The target was transthyretin-like protein 5 from Rhabditida.

Target sequence: MIRSFFLFFALFGGALTLGLGRTQSAGARGILKCDGKPMSGVLVKLYDDDRGLDRDDLMAKGKTDRDGHFSLEGHTSEFSTIDPKVNIYHDCHDELKPCQRKLSIMLPDSYVSSGREPKKIYDIGVLELSGKFKGEVRDCLHRV

Starting minibinder: DKYGERLARVKYARAMYASIVYKVQNGIKVSKKEIKDLIKIMKSLFENDPDDFEDFLKQLKELLKQQ

Predicted starting complex, target first:
């Protein structure tokens, strides 16, 4: 009885690990400014937004360069179409607050590609961070 | 001046929070005094920003669940 139970779990476990996700990719690029000046060193993360369990999967991260530029690409495996988003953690007009401003931008579904490499990159363009964005929140976790 | 004093308080609060984050991530116990002191200074720094203070408290609570 116990040995049969372990074999049963092993077969189901093996099937679950092999079969159900498909590799999908997305990418985003842009230029970040504060009052028209490039913001370097701004942390940007690309996630698969997992609405059901409040668990986002990190696909890529990086910081803006001296010109305020970032470019991120990543992949993950998921059964359903991924919902990529970009999170930007910054201090524009916020130097006297102890936590950061967090801005989230969803990528259009058409920018999701099958496979490990995105076929096209979503260009956010030039983003001026001085204004307040709908849905922005305070992030106290990513400075450290 | 008031600007410099405020900035110094912000930097101090950031250092306190970074210390707590470091301890949690490394399995080091965070004292109740450390938590109380951080909440006190953050409440002062966010006194005109109640939604921001609420966001901070939620994130601190989630961090401390790892203890």
């Amino acid at each position: 009885m116990i040995r049969s139970f372990f074999l049963f779990f092993a077969l189901f476990g093996g099937a679950l690990t092999l079969g159900l996700g498909r590799t999908q990719s997305a990418g985003a690029r842009g230029i970040l400014k504060c009052d028209g000046k490039p913001m370097s060193g701004v942390l940007v993360k690309l996630y698969d937004d997992d609405r059901g369990l409040d668990r986002d999967d990190l696909m890529a991260k990086g910081k803006t360069d001296r010109d305020g530029h970032f470019s991120l690409e990543g992949h993950t495996s998921e059964f359903s179409t991924i919902d990529p988003k970009v999170n930007i953690y910054h201090d524009c007009h916020d130097e006297l607050k102890p936590c950061q401003r967090k801005l989230s931008i969803m990528l259009p579904d058409s920018y999701v590609s099958s496979g490990r490499e995105p076929k096209k990159i979503y260009d956010i363009g030039v983003l001026e961070l001085s204004g307040k964005f709908k849905g922005e929140v305070r992030d106290c976790l990513h400075r450290v | 001046d008031k600007y410099g004093e405020r900035l110094a308080r912000v930097k101090y609060a950031r250092a306190m929070y970074a210390s707590i984050v470091y301890k949690v991530q490394n399995g080091i116990k965070v004292s109740k005094k450390e938590i109380k002191d951080l909440i006190k200074i953050m409440k002062s720094l966010f006194e005109n920003d109640p939604d921001d203070f609420e966001d901070f408290l939620k994130q601190l609570k989630e961090l401390l669940k790892q203890q």

All structures and effects of mutations described here were computed, not measured.

Trial 1 made D52F in the binder's third helix, where Asp52 formed salt bridges with target Lys97 and Arg138. With D52F, predicted binding came out weaker than for the parent sequence. Phe52 still lay against Arg138 but formed neither bridge, so packing apparently could not replace charge pairing.

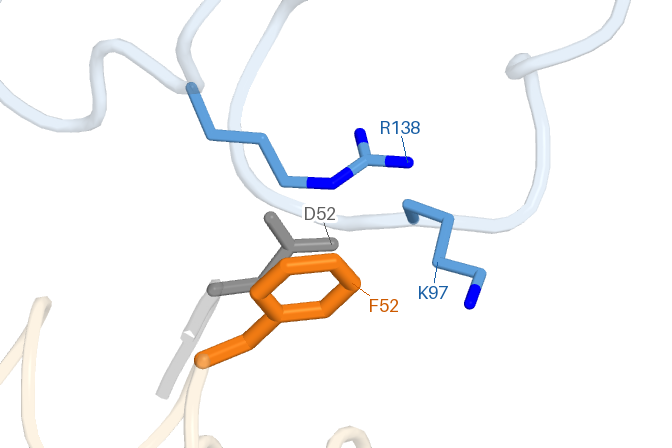
D52F with target Lys97 and Arg138, showing the old side chain in gray, the new in orange and target residues in blue. The close-ups each come from a single predicted structure, whose polar contacts are dashed; the discussion ignores those that don't recur across predictions.

Trial 2 combined R6W/D49P/D55F. Binder Arg6 hydrogen-bonded to the target's Leu96 backbone, Asp49 paired with target Lys97, and Asp55 grazed target Val137 and Arg138. The prediction flagged this variant as probably far looser than the parent sequence. No reliable pose emerged, though losing the Lys97 salt bridge was a plausible cause.

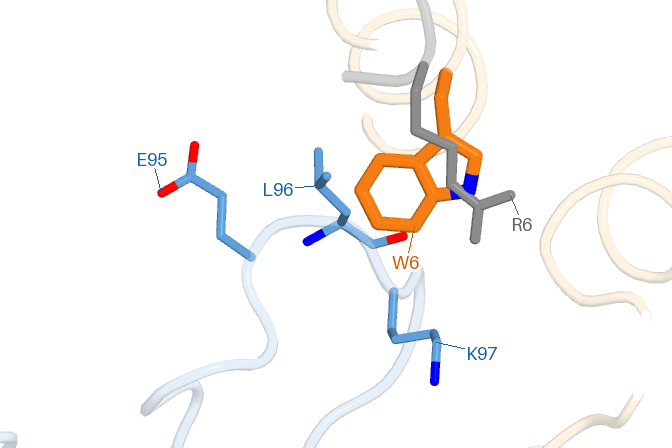
R6W laid onto the parent's pose, with target Glu95, Leu96 and Lys97.

Trial 3, M42V, shortened a second-helix side chain that rested on target Pro98. Predicted binding after M42V was tentatively reduced. The complex was uncertain, but valine may have been too short to reach the proline ring.

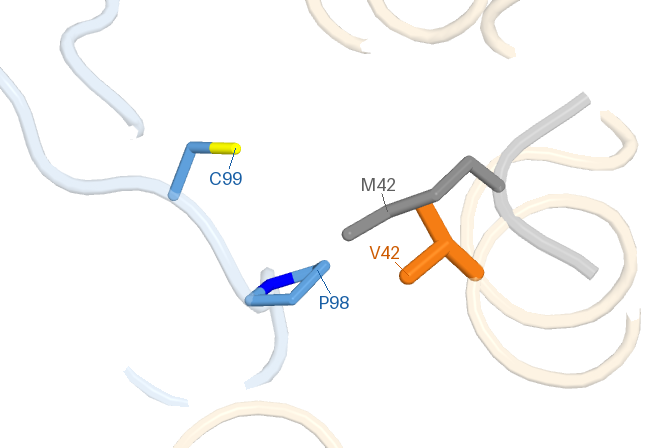
M42V with target Pro98 and Cys99.

Trial 4 made Y3F/D52A/F56M. Binder Tyr3 hydrogen-bonded to target Glu95, Asp52 held its salt bridges, and Phe56 touched target Cys140. For modelled binding, the set was harmful. It gave no dependable structure, but removing the tyrosine hydroxyl and the aspartate charge could both have contributed.

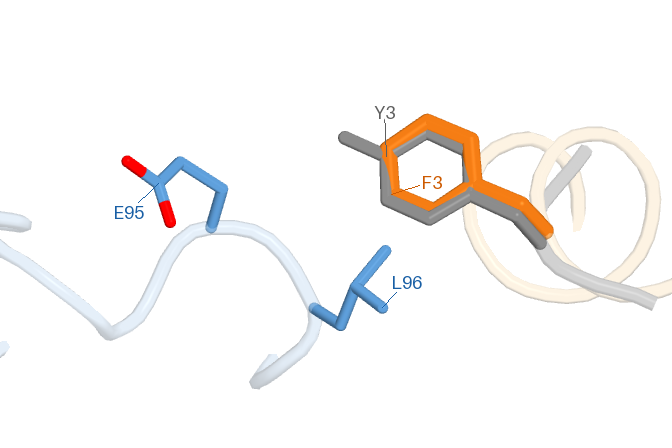
Y3F with target Glu95 and Leu96.

Trial 5 made Y3N/A13V/D55W. Binder Tyr3 lay against target Glu95 and Leu96, while Ala13 only brushed target Pro98 and Asp55 sat at the interface's edge. The variant was predicted to be affinity-lowering. Its placement was uncertain, and no single mutation could be blamed.

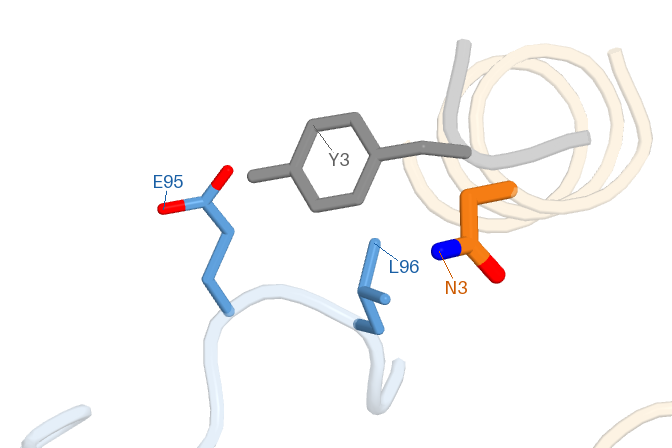
Y3N laid onto the parent's pose, with target Glu95 and Leu96.

Trial 6, V10E, changed a first-helix valine nestled against target Leu96, Lys97 and Pro98. With V10E, computed binding came out far weaker than for the parent sequence. There was no trustworthy pose, but burying a carboxylate against this largely nonpolar patch was probably costly.

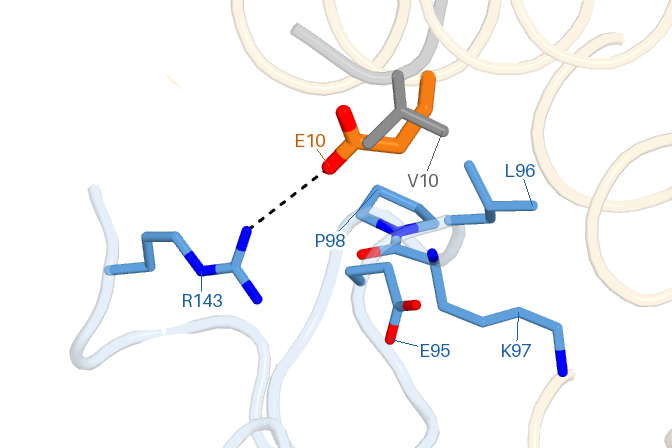
V10E with target Glu95, Leu96, Lys97, Pro98 and Arg143.

Trial 7 made R14D in the first helix. Arg14 hydrogen-bonded to the backbone of target Lys97 and Pro98, but sat close to the target's positive Arg143. The prediction flagged R14D as probably tighter, and it became the parent sequence. Asp14 kept the packing against Pro98 and Arg143, formed a salt bridge with the latter and hydrogen-bonded to the target's Cys99 backbone. Turning repulsion into attraction likely outweighed some packing lost by binder Phe46 and Gln59.

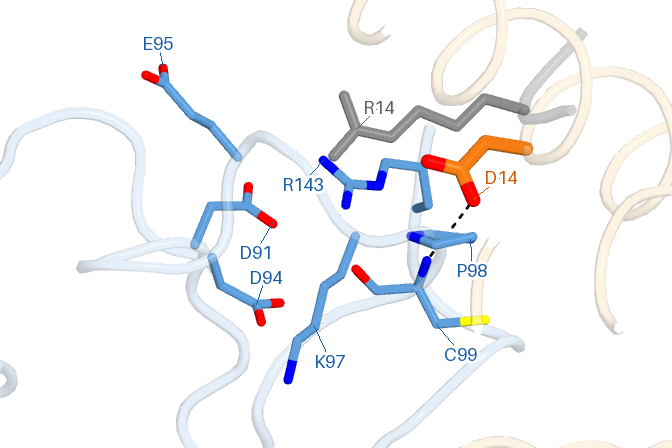
R14D with target Asp91, Asp94, Glu95, Lys97, Pro98, Cys99 and Arg143.

Trial 8 made V10I/D49L/Q59Y. Binder Val10 sat on the target's Leu96–Pro98 stretch, Asp49 paired with target Lys97, and Gln59 hydrogen-bonded to the backbone of target Arg138 and Cys140. Predicted binding after these mutations was tentatively much reduced. Without a credible pose, their effects could not be separated.

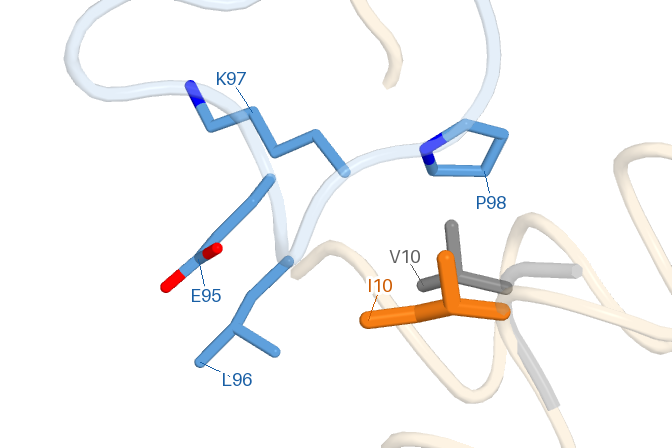
V10I laid onto the parent's pose, with target Glu95, Leu96, Lys97 and Pro98.

Trial 9 paired K2P/D55E. Binder Lys2 had no consistent target contact, and Asp55 skimmed target Arg138. For predicted binding, the pair was beneficial, and both were carried forward. Pro2 gained no contact, Glu55 still only skimmed Arg138, and binder Asp49 lost its packing against target Lys97 while keeping the salt bridge. These contacts did not explain the gain.

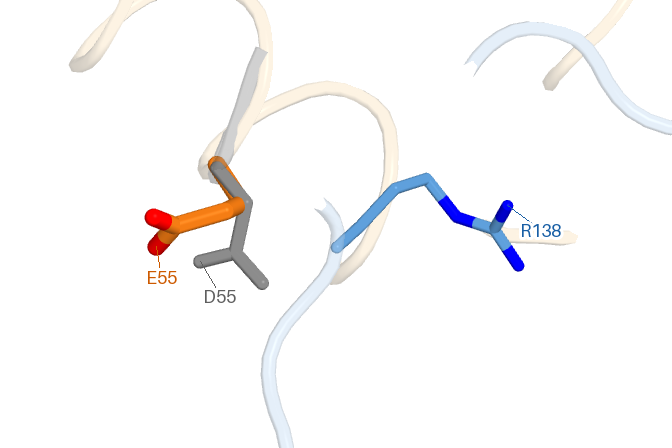
D55E with target Arg138.

Trial 10, D49W/Q59D, replaced the loop aspartate paired with target Lys97 and the third-helix glutamine bonded to the target backbone. The variant was modelled as affinity-lowering. Trp49 leaned on Lys97 with no charge to offer, and Asp59 hardly reached target Arg138. The lost polar interactions probably accounted for the decline.

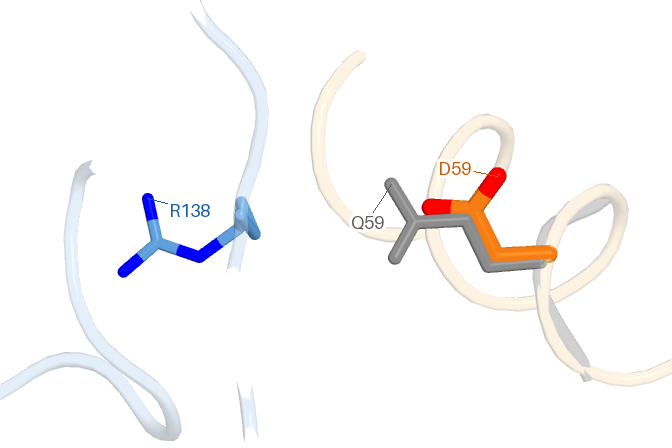
Q59D with target Arg138, the old binder laid onto the new pose.

Trial 11 made Y3V/R6I in the first helix. Both original residues covered target Leu96, with Tyr3 hydrogen-bonding to target Glu95 and Arg6 to the Leu96 backbone. With Y3V/R6I, predicted binding came out far weaker than for the parent sequence. Ile6 still met Leu96, but Val3 scarcely did, and both hydrogen bonds disappeared. This loop seemed to need polar partners as well as nonpolar cover.

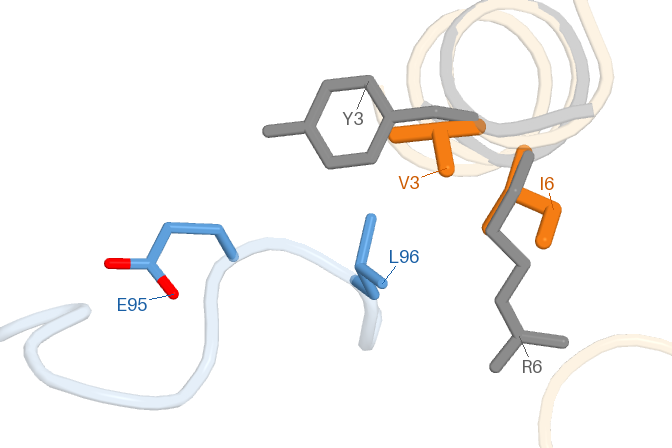
Y3V/R6I with target Glu95 and Leu96.

Trial 12, E55K, reversed the charge of a third-helix residue in glancing contact with target Arg138. The prediction flagged it as probably looser than the parent sequence. Lys55 made equally little contact, so longer-range repulsion from Arg138 may have been responsible.

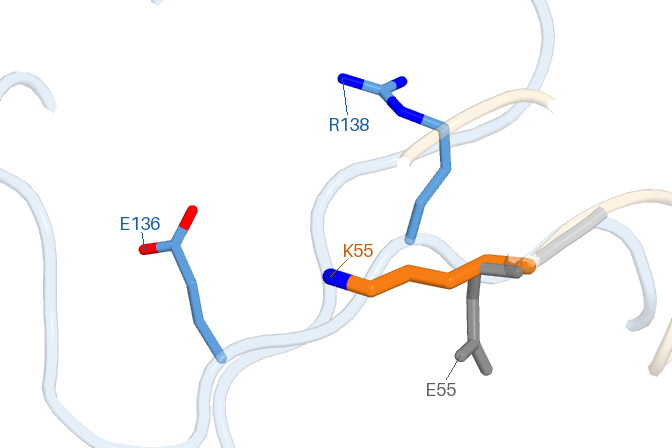
E55K with target Glu136 and Arg138.

Trial 13, Y3N/Q59Y, changed the tyrosine beside target Glu95 and Leu96 and the glutamine bonded to target Arg138 and Cys140. Expected binding after the pair was tentatively much reduced. Tyr59 hydrogen-bonded to target Asp139 and the Arg138 backbone and packed along Asp139–Leu141. However, Asn3 lost the Glu95 bond and only grazed Leu96, which binder Leu7 no longer covered. The losses around position 3 probably outweighed any gain at 59.

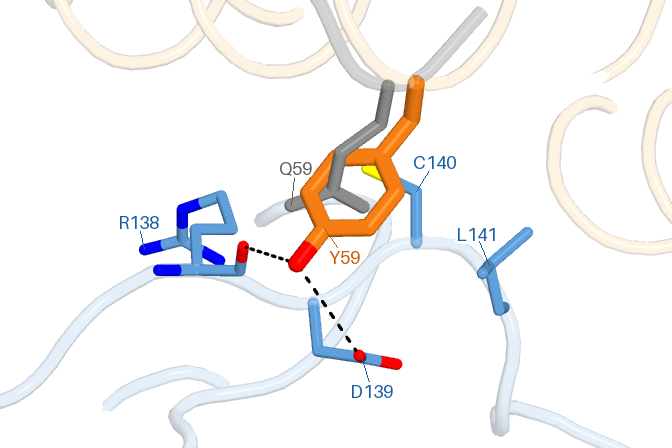
Q59Y with target Arg138, Asp139, Cys140 and Leu141.

Trial 14 made D49L alone, at the loop residue paired with target Lys97. For computed binding, D49L was very harmful. No reliable complex was obtained, but since leucine is uncharged and similarly branched, the result pointed to an important salt bridge. Every variant lacking Asp49 had fared worse.

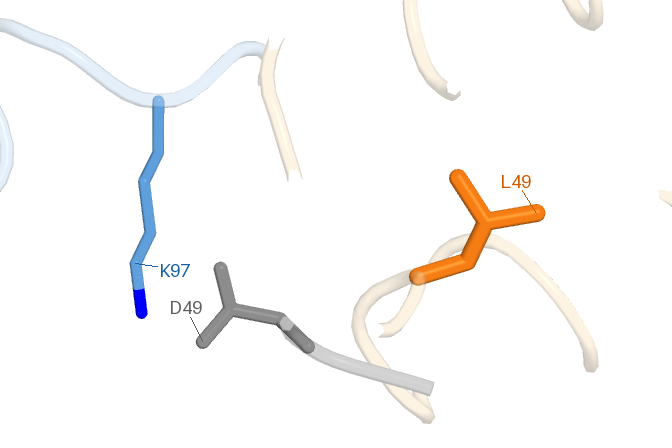
D49L laid onto the parent's pose, with target Lys97.

Trial 15, F46R, replaced a second-helix ring lying against target Pro98 and Arg138. The variant was predicted to be strongly affinity-lowering. Arg46 still touched Pro98 and hydrogen-bonded to its backbone, but brought a positive charge close to Arg138. That repulsion, perhaps with the loss of the ring, likely cost more than the bond returned.

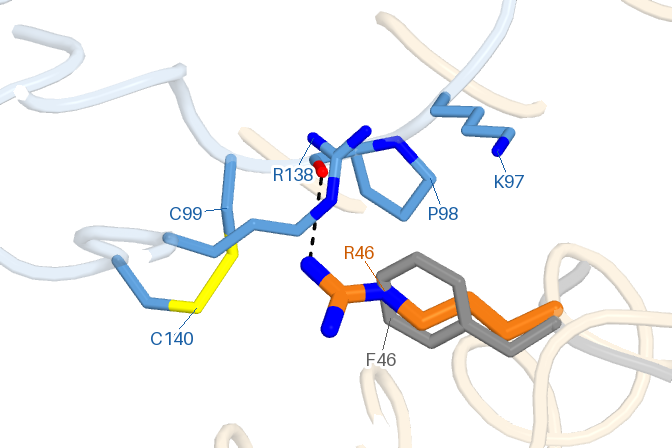
F46R with target Lys97, Pro98, Cys99, Arg138 and Cys140.

Trial 16 made Y17M/F46Y/L63V. Binder Tyr17 touched target Cys140 and Leu141, Phe46 touched target Pro98 and Arg138, and Leu63 also met Leu141. With these mutations, predicted binding came out stronger, and all three joined the parent sequence. Tyr46 packed against target Lys97 and Pro98 and hydrogen-bonded to the Pro98 backbone. Met17 retained Cys140, and Val63 retained Leu141. Binder Gln59 gained packing against Cys140, while Asp52 lost its Arg138 salt bridge. Tyrosine may have helped by supplying the bond without arginine's charge, but no variant isolated it.

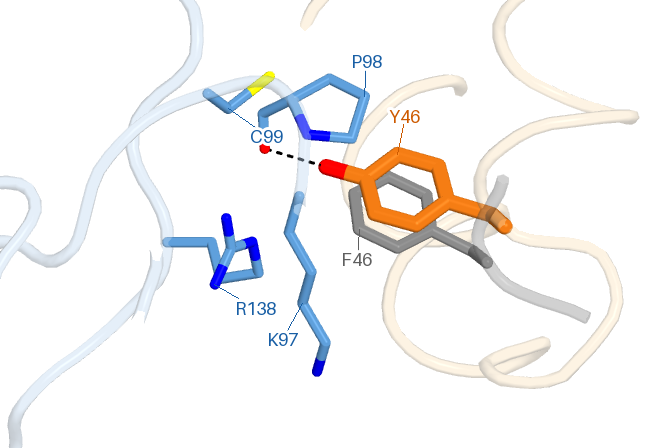
F46Y with target Lys97, Pro98, Cys99 and Arg138.

Trial 17 made A13S/D52N/Q59R. Binder Ala13 rested on target Pro98, Asp52 paired with target Lys97, and Gln59 held its bonds to the target backbone. The prediction flagged the set as probably far looser than the parent sequence. Ser13 scarcely reached Pro98, binder Asp14 stopped packing there, and Asn52 lost the salt bridge. Arg59 gave up the backbone bonds and approached the target's positive Lys102. Poorer charge matching probably contributed.

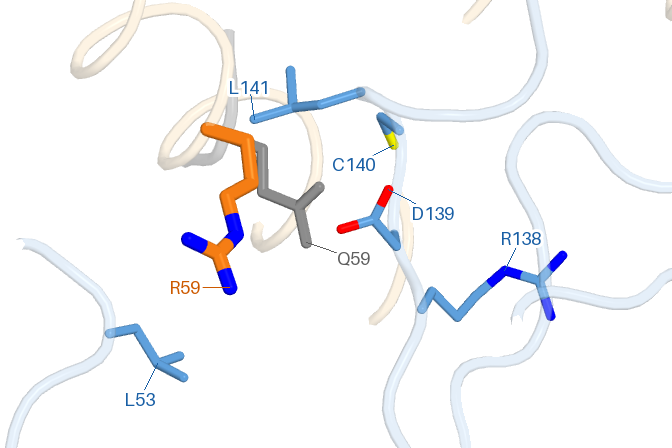
Q59R with target Leu53, Arg138, Asp139, Cys140 and Leu141.

The best design came from trial 16, carried K2P/R14D/Y17M/F46Y/D55E/L63V, and was predicted to bind far better than the start.

Final sequence: DPYGERLARVKYADAMMASIVYKVQNGIKVSKKEIKDLIKIMKSLYENDPDDFEEFLKQLKEVLKQQ

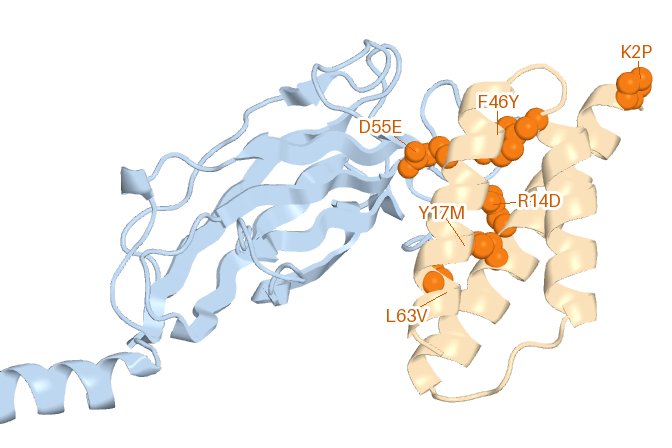
The final complex, with the target pale blue, the binder pale orange and side chains differing from the start as orange spheres.

The predictions favored nonpolar cover for the target's Leu96–Pro98 loop, supplied by binder Leu7, Val10, Ala13, Met42 and Leu45, with a ring at 46 whose hydroxyl could reach the backbone. Binder Met17, Ala18, Phe56 and Val63 covered a second patch at target Cys140, Leu141 and Val144. Hydrogen bonds from binder Tyr3, Arg6 and Gln59 appeared worth keeping, although these positions were changed only in combinations.

The predictions also favored acidic binder residues opposite the target's basic ones: Asp14 for Arg143, Asp49 and Asp52 for Lys97, and, less certainly, Glu55 near Arg138. They disfavored positive charge at binder positions 14, 46 and 55, hydrophobic replacements at 49 or 52, an acid at 10 and a shorter side chain at 42.